# Side-chain swaps in a nanobody against a Pcc1-like subunit

The target is the KEOPS complex Pcc1-like subunit from Methanobacteriales.

Target sequence: MKIKATITFCYQNDKQAEVAFKSLLPDNMGYLESRQSHNSLICNLKGKSLKTILSTADDLIFSEMLVEKVLEIQ

Starting nanobody, numbered sequentially rather than by an antibody scheme: QVQLVESGGGMVQPGGSLRLSCAASGFIISDWALSWVRRAPGKGPEWVSTITRGGSFINYADSVKGRFTISRDNAKNTLYLQMNSLKPEDTALYYCAALDPDTLVLHWGQGTQVTVSS

A model of the two together, with the target as the first chain:
Amino acid sequence: MKIKATITFCYQNDKQAEVAFKSLLPDNMGYLESRQSHNSLICNLKGKSLKTILSTADDLIFSEMLVEKVLEIQ
Amino acid sequence: QVQLVESGGGMVQPGGSLRLSCAASGFIISDWALSWVRRAPGKGPEWVSTITRGGSFINYADSVKGRFTISRDNAKNTLYLQMNSLKPEDTALYYCAALDPDTLVLHWGQGTQVTVSS
């Protein structure tokens, strides 16, 4: 089984997206690729199991919520 | 009642090390996303590091990468920040923050002061 997912976070401006990109990119994770495009942070997830995709997406989403609240983005 | 209590701050010379602790009560820390945040004099909050509730998603601000290590001890319900090779620029009030996955309320501790000076 080969699974792909994409999560896109859209911010008000490029600076917010840049801050989010730097705060959300994990140092040691090879199954998550992220890139900034203007005011968007595009996160591509890949995995061989639904459990891996679900846990990675969960971690990404909660990390983003935490960063938003800490930095008061939005 | 959710509570976060930071400790382990103090005065240290440049190049020194400190380990900060954040004791949590009212929730199980492995179920929540956790972060260290610092506030230097005259500055707004600066995100330092995050550990997710799964523990496999760990990230650091560029300014601390390679010097600071976030970790947790689930048996003690405690979050840690190991700070090595400290610089005067690391001087700040350090807070732990925890995100409740059900209510999405962000909880803060009261902070512990770290001062790095010769």
């Amino acid at each position: 089984m080969k699974i792909k997912a994409t999560i896109t976070f859209c911010y008000q401006n490029d600076k917010q997206a840049e801050v989010a990109f730097k705060s959300l990119l994990p140092d040691n994770m090879g199954y998550l690729e992220s890139r900034q495009s203007h005011n968007s942070l595009i996160c591509n997830l890949k995995g061989k199991s639904l459990k891996t995709i679900l846990s990675t997406a969960d971690d990404l989403i909660f990390s983003e919520m935490l960063v938003e609240k800490v930095l008061e983005i939005q | 009642q959710v509570q976060l209590v930071e400790s382990g701050g103090g005065m240290v010379q440049p190049g020194g090390s400190l380990r900060l602790s954040c004791a949590a009560s009212g929730f199980i820390i492995s179920d929540w996303a956790l972060s260290w945040v610092r506030r230097a004099p005259g500055k707004g909050p600066e995100w330092v590091s995050t550990i997710t509730r799964g523990g496999s998603f760990i990230n650091y601000a560029d300014s601390v990468k390679g010097r600071f290590t976030i970790s947790r001890d689930n048996a003690k319900n405690t979050l840690y920040l190991q700070m090595n090779s400290l610089k005067p620029e690391d001087t700040a009030l350090y807070y732990c923050a925890a995100l409740d996955p059900d209510t999405l309320v962000l909880h803060w501790g009261q902070g512990t002061q770290v001062t790095v000076s010769s």

Every structure and binding outcome here is a prediction, with no experimental measurement behind it.

## Step 1

The binder takes alanine in place of Thr52, which hydrogen-bonds to target Asp59, and leucine in place of Arg53, which forms a salt bridge with target Asp58 and rests against Phe62.

This CDR2 variant is predicted to be less able to bind the target, so the starting design remains the running best. No reliable pose emerges. Losing the salt bridge may matter, though the two swaps cannot be separated.

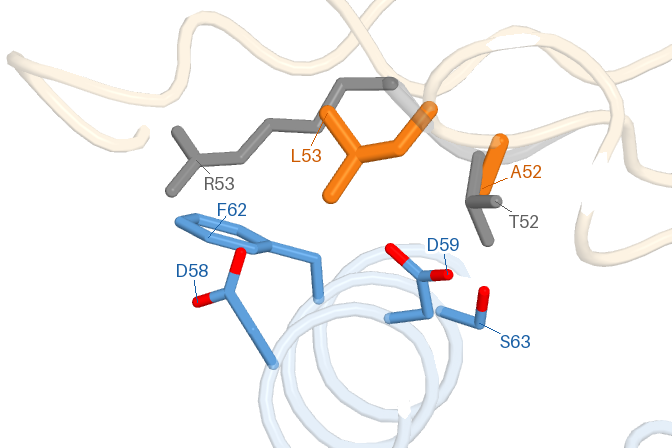
Leucine in place of Arg53 and alanine in place of Thr52, with old side chains gray, new ones orange, and target Asp58, Asp59 and Phe62 blue. The close-ups each come from a single predicted structure, whose polar contacts are dashed; a bond that most other predictions lack is treated as absent in the text.

## Step 2

Valine goes in place of Ala33 in CDR1, and serine in place of Gly54 in CDR2. The alanine only grazes target Phe62 and Leu66, and the glycine hardly reaches target Asp59.

Per the model, the pair probably boosts affinity greatly, and it becomes the running best. Val33 packs against both hydrophobic residues and Ser54 hydrogen-bonds to Asp59, while binder Ser56 loses its bond to Asp59 and binder Lys65 its packing on target Asp27. Both swaps plausibly fill gaps with matching chemistry.

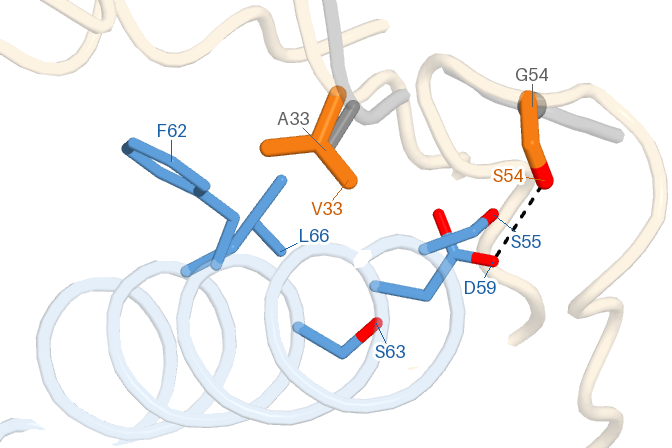
Valine in place of Ala33 and serine in place of Gly54, with target Asp59, Phe62 and Leu66.

## Step 3

This step puts lysine in place of Phe57, asparagine in place of Ala97 and aspartate in place of Leu99. Phe57 lies against target Leu32, Asp59 and Leu60. In CDR3, Ala97 brushes target Leu66, and Leu99 meets Met65, Leu66 and Lys69.

If these swaps are made, the binder is expected to bind far worse, so they are dropped. The model cannot place the variant confidently, perhaps because charges now face two largely hydrophobic patches.

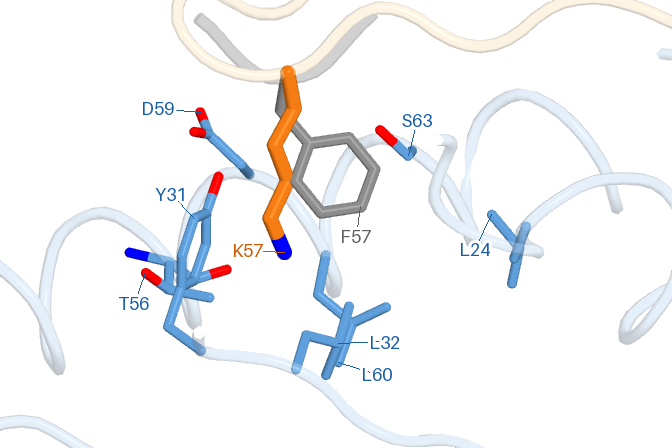
Lysine in place of Phe57, overlaid on the earlier pose beside target Leu32, Asp59 and Leu60.

## Step 4

CDR2 receives proline in place of Thr50 and threonine in place of Ile58. Thr50 lightly touches target Ser63 and Leu66, and Ile58 skims target Asp27.

As long as both are included, the binder is predicted to fall far short of the running best. Its pose is uncertain. With so little contact to lose, the cause may be proline distorting the binder's backbone.

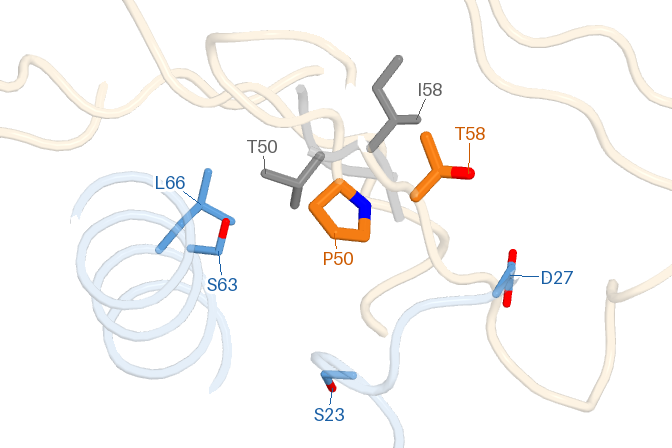
Threonine in place of Ile58 and proline in place of Thr50, with target Asp27, Ser63 and Leu66.

## Step 5

The swaps are histidine in place of Thr52, which bonds to target Asp59, and tyrosine in place of binder Asn59, which loosely borders target Ser23 through Asp27.

Compared with the running best, the variant's computed binding is judged far worse, and it is set aside. No dependable complex forms in the model. One or both rings may be too bulky.

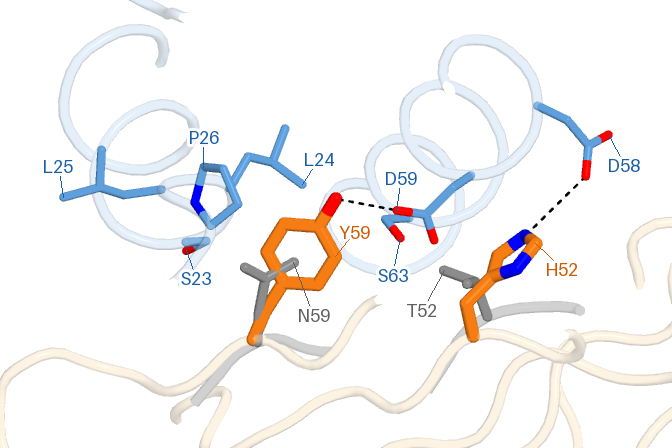
Tyrosine in place of Asn59 and histidine in place of Thr52, with target Ser23, Pro26 and Asp59.

## Step 6

Serine comes in place of Thr52, glycine in place of Ser54 and lysine in place of Ile58. Thr52 and Ser54 both hydrogen-bond to target Asp59, while Ile58 scarcely meets target Asp27.

The variant is predicted to bind less well and is not kept. Ser52 preserves its bond, Gly54 bonds through its backbone, and Lys58 finds no lasting partner. Binder Ser56 regains Asp59 and Val33 reaches target Ser63, but these gains may not replace the hydroxyl at position 54.

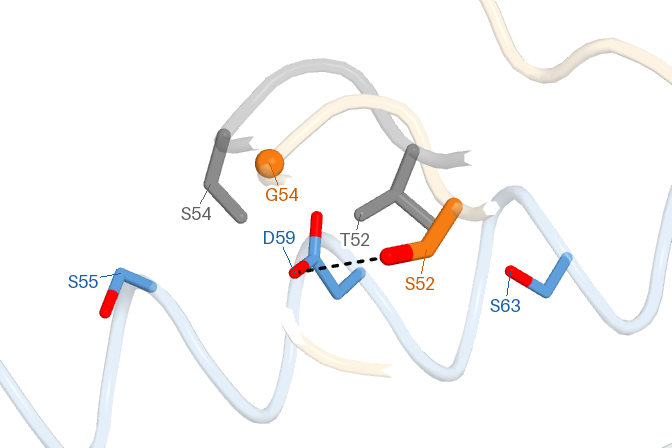
Serine in place of Thr52 and glycine in place of Ser54, with target Ser55, Asp59 and Ser63.

## Step 7

The binder gets histidine in place of Thr52, asparagine in place of Phe57 and tryptophan in place of Leu106. On the target, Thr52 holds Asp59, Phe57 covers Leu32, Asp59 and Leu60, and CDR3's Leu106 contacts Leu66, Lys69 and Val70.

Per the model, the trio probably lowers affinity sharply, and the running best stands. There is no trustworthy pose. Crowding by the new rings and lost hydrophobic cover at position 57 are both possible causes.

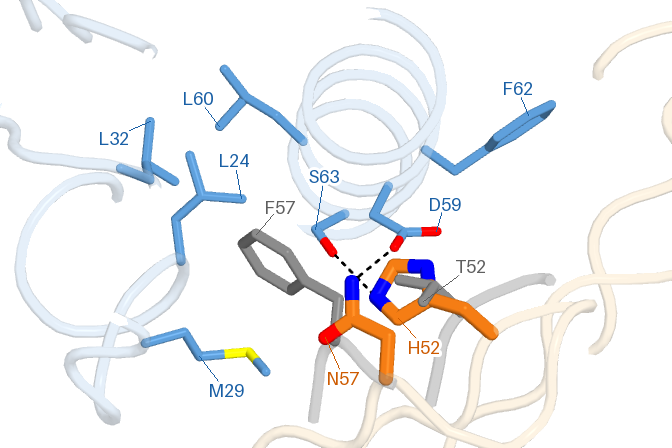
Asparagine in place of Phe57 and histidine in place of Thr52, with target Leu32, Asp59 and Leu60.

## Step 8

Two hydrogen-bond partners of target Asp59 change, with asparagine in place of Thr52 and arginine in place of Ser54.

If both swaps are made, predicted binding is worse, so neither stays. Asn52 touches Asp59 without bonding. Arg54 bonds to it through the backbone and adds a salt bridge to target Asp58, while binder Ser56 bonds to target Tyr31 and Asp59. The lost hydroxyls or the added bulk may outweigh these new links.

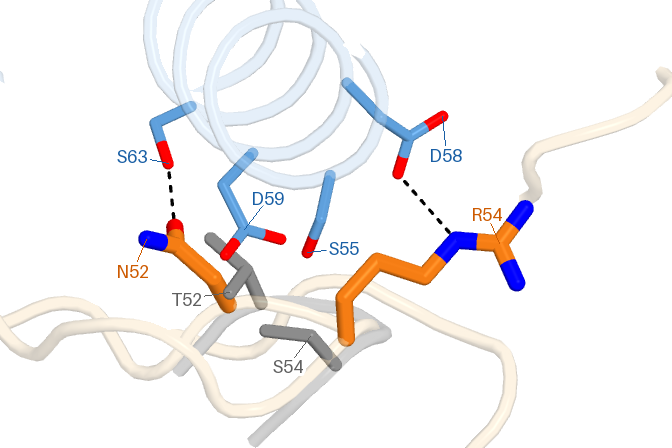
Arginine in place of Ser54 and asparagine in place of Thr52, with target Asp58 and Asp59.

## Step 9

Methionine goes in place of Thr50, which just reaches target Ser63 and Leu66, and tryptophan in place of Phe57, which sits against target Leu32, Asp59 and Leu60.

With these included, the binder is expected to underperform the running best. Yet Met50 packs against target Ser63 and Val67, and Trp57 adds Pro26 and Met29. The contacts do not explain the decline.

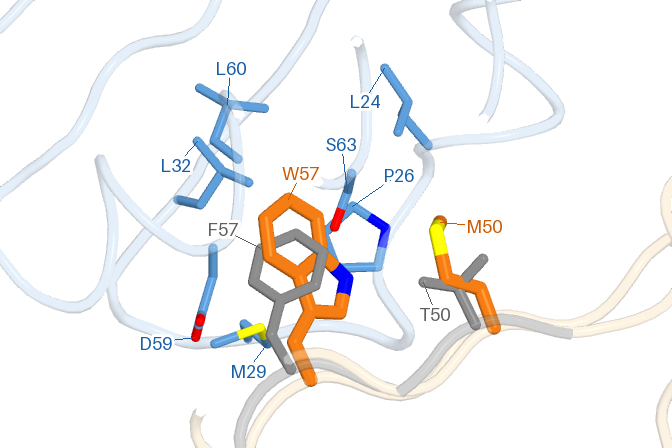
Tryptophan in place of Phe57 and methionine in place of Thr50, with target Pro26, Met29 and Ser63.

## Step 10

CDR2 takes alanine in place of Thr52, arginine in place of Ser56 and leucine in place of Phe57. Thr52 bonds to target Asp59, Ser56 has no stable contact, and Phe57 meets target Leu32, Asp59 and Leu60.

Set against the running best, the variant's modelled binding is judged better, and all three swaps carry forward. Ala52 still touches Asp59, Arg56 hydrogen-bonds to target Tyr31, Ser55 and Thr56, and Leu57 extends to target Pro26 and Met29. Binder Val33, Trp47 and Arg53 also gain packing. Arginine's reach and leucine's fit may both help, and the hydrogen bond at position 52 appears dispensable here.

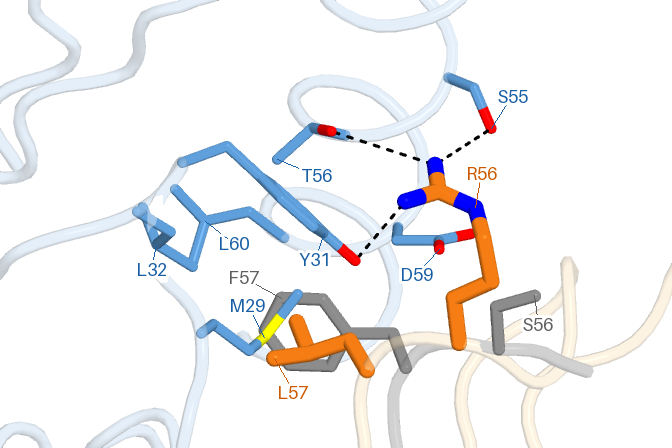
Leucine in place of Phe57 and arginine in place of Ser56, with target Met29, Tyr31, Ser55 and Thr56.

## Step 11

This step tries phenylalanine in place of Thr50, lysine in place of Arg56 and glutamine in place of Leu99. Thr50 grazes target Ser63, Leu66 and Val67; Arg56 bonds to target Tyr31, Ser55 and Thr56; Leu99 lies on target Met65, Leu66 and Lys69.

The variant is expected to be far less able to bind and is discarded. Without a convincing pose, crowding, lost hydrogen bonds and poorer hydrophobic packing all remain candidates.

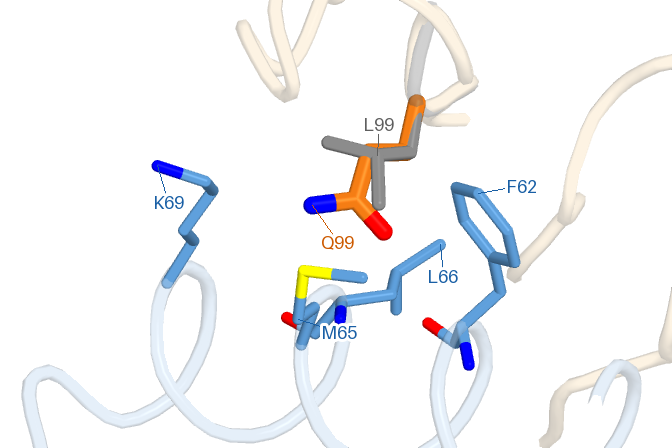
Glutamine in place of Leu99, overlaid on the earlier pose beside target Met65, Leu66 and Lys69.

## Step 12

Leucine comes in place of Ile29, a CDR1 residue without steady target contact, and glycine in place of Leu104, which rests on target Met65 and has a backbone bond to Lys69.

Per the model, the pair probably lowers affinity, leaving the running best unchanged. Leu29 stays unengaged. Gly104 keeps the bond but loses Met65, and binder Arg53 loses packing on target Asp58. Glycine likely removes useful hydrophobic cover and may loosen CDR3.

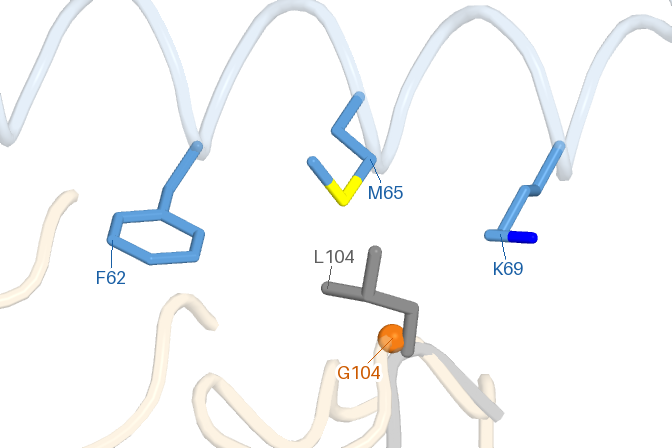
Glycine in place of Leu104, with target Phe62, Met65 and Lys69.

## Step 13

The swaps are asparagine in place of Thr50, glutamate in place of Pro101 and isoleucine in place of Leu106. Thr50 skims target Ser63, Leu66 and Val67, Pro101 leans on target Phe62, and Leu106 meets target Leu66 and Lys69.

If these are made, the binder is predicted to bind far worse, so none is retained. Asn50 remains peripheral and Glu101 still touches Phe62, but Asn50 and Ile106 both miss Leu66. These modest changes hardly explain the drop, though trading rigid proline for a charge beside an aromatic ring may contribute.

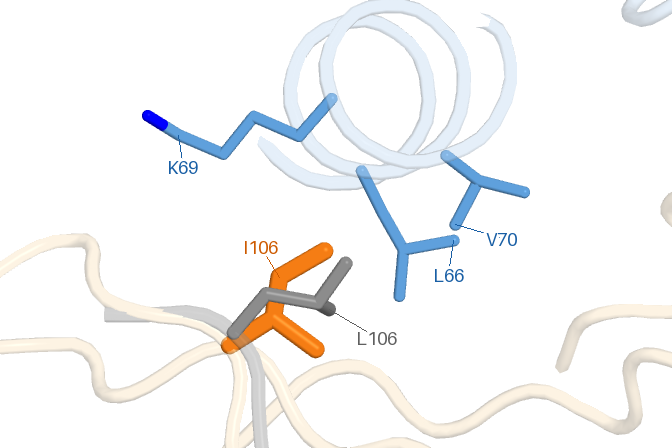
Isoleucine in place of Leu106, with target Leu66, Lys69 and Val70.

## Step 14

The binder receives leucine in place of Ser35, which contacts target Leu66 from CDR1, and histidine in place of Ala52, which contacts target Asp59.

As long as both are present, predicted binding trails the running best by a wide margin. No reliable pose appears, as with the earlier His52 variants. That suggests limited room there, although histidine is never tested alone.

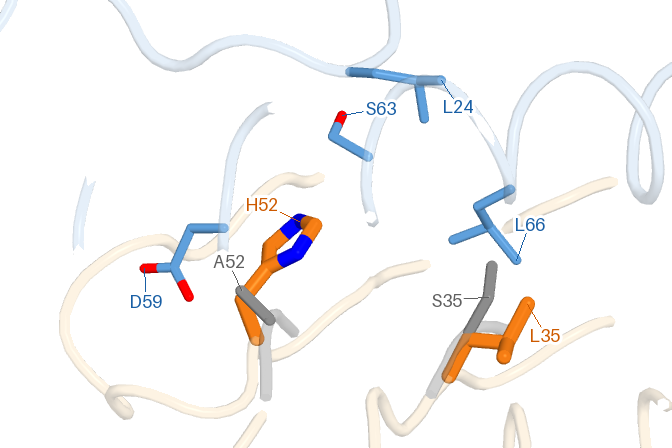
Histidine in place of Ala52 and leucine in place of Ser35, with target Asp59, Ser63 and Leu66.

## Step 15

Proline goes in place of Ser35, alanine in place of Ser54 and tyrosine in place of Leu99. Ser35 touches target Leu66, Ser54 bonds to target Asp59 through side chain and backbone, and Leu99 covers target Met65, Leu66 and Lys69.

Against the running best, computed binding is judged far worse, and the variant is dropped. Pro35 and Tyr99 keep the same partners, while Ala54 touches target Ser55 but loses the side-chain bond. Elsewhere, backbone bonds to Asp59 appear and some packing disappears. The missing hydroxyl, proline strain or tyrosine's bulk could be responsible.

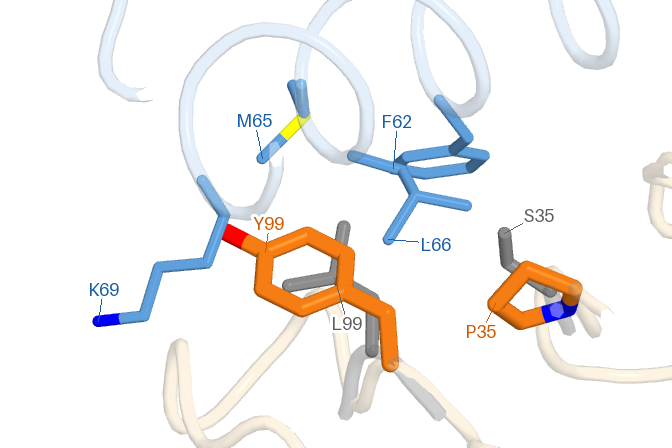
Tyrosine in place of Leu99 and proline in place of Ser35, with target Met65, Leu66 and Lys69.

## Step 16

Threonine goes in place of Leu34, which hardly touches target Leu66, and in place of Ser54, which hydrogen-bonds to target Asp59.

The variant is predicted to bind better and becomes the running best. Thr54 keeps serine's bonds and adds packing against Asp59, while Thr34 stays marginal. Binder Trp47 gains target Val67, though Val33 and Arg53 shed some packing. The added methyl at position 54 may improve the fit, but an indirect effect of Thr34 is also possible.

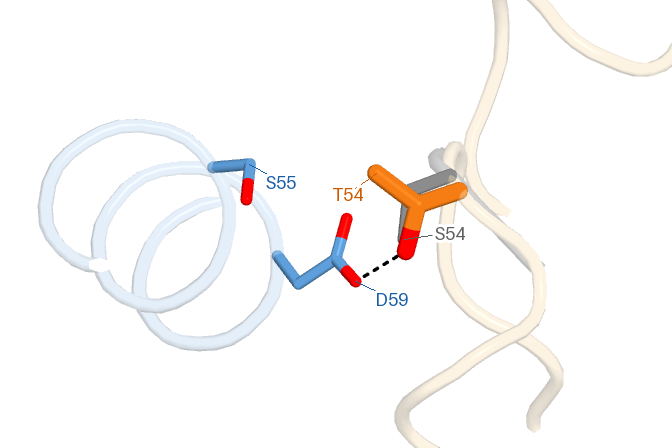
Threonine in place of Ser54, with target Ser55 and Asp59.

## What this target wants from a binder

The overall best combines the swaps of steps 2, 10 and 16, giving Val33, Thr34, Ala52, Thr54, Arg56 and Leu57. It is predicted to bind far better than the start, with a confidently modelled interface.

Final sequence: QVQLVESGGGMVQPGGSLRLSCAASGFIISDWVTSWVRRAPGKGPEWVSTIARTGRLINYADSVKGRFTISRDNAKNTLYLQMNSLKPEDTALYYCAALDPDTLVLHWGQGTQVTVSS

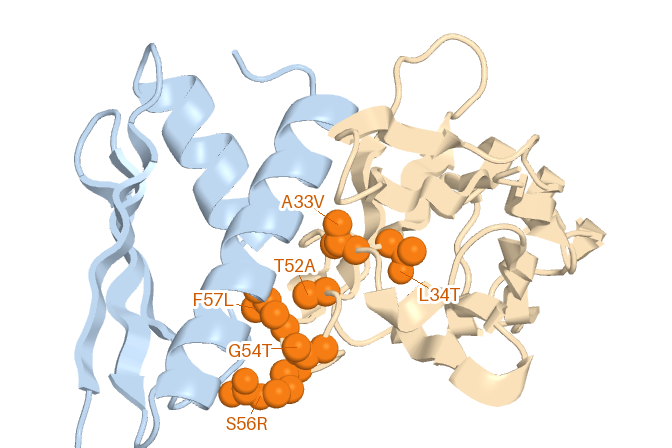
The final complex, with the target pale blue, the binder pale orange and side chains that differ from the start as orange spheres.

Around the target's acidic Asp58 and Asp59, the predictions favor a CDR2 with a salt-bridging arginine at 53, a small residue at 52 and a compact hydroxyl side chain at 54. Nearby, they favor a long hydrogen-bond donor at binder position 56, reaching target Tyr31 and Ser55, and leucine at 57 against target Pro26, Met29, Leu32 and Leu60.

Along the target's helical face of Phe62, Met65, Leu66 and Val70, they favor nonpolar cover from binder Val33, Leu99, Pro101, Leu104 and Leu106, with small Ser35 alongside. Framework Val37, Trp47 and Trp108 extend that surface, and binder Lys65 pairs with target Asp27.

The predictions disfavor variants with histidine at binder position 52, polar or charged residues at 57 or 99, glycine at 104, or proline or extra bulk at 35 or 50. Because every step combines swaps, these preferences for individual positions are inferences.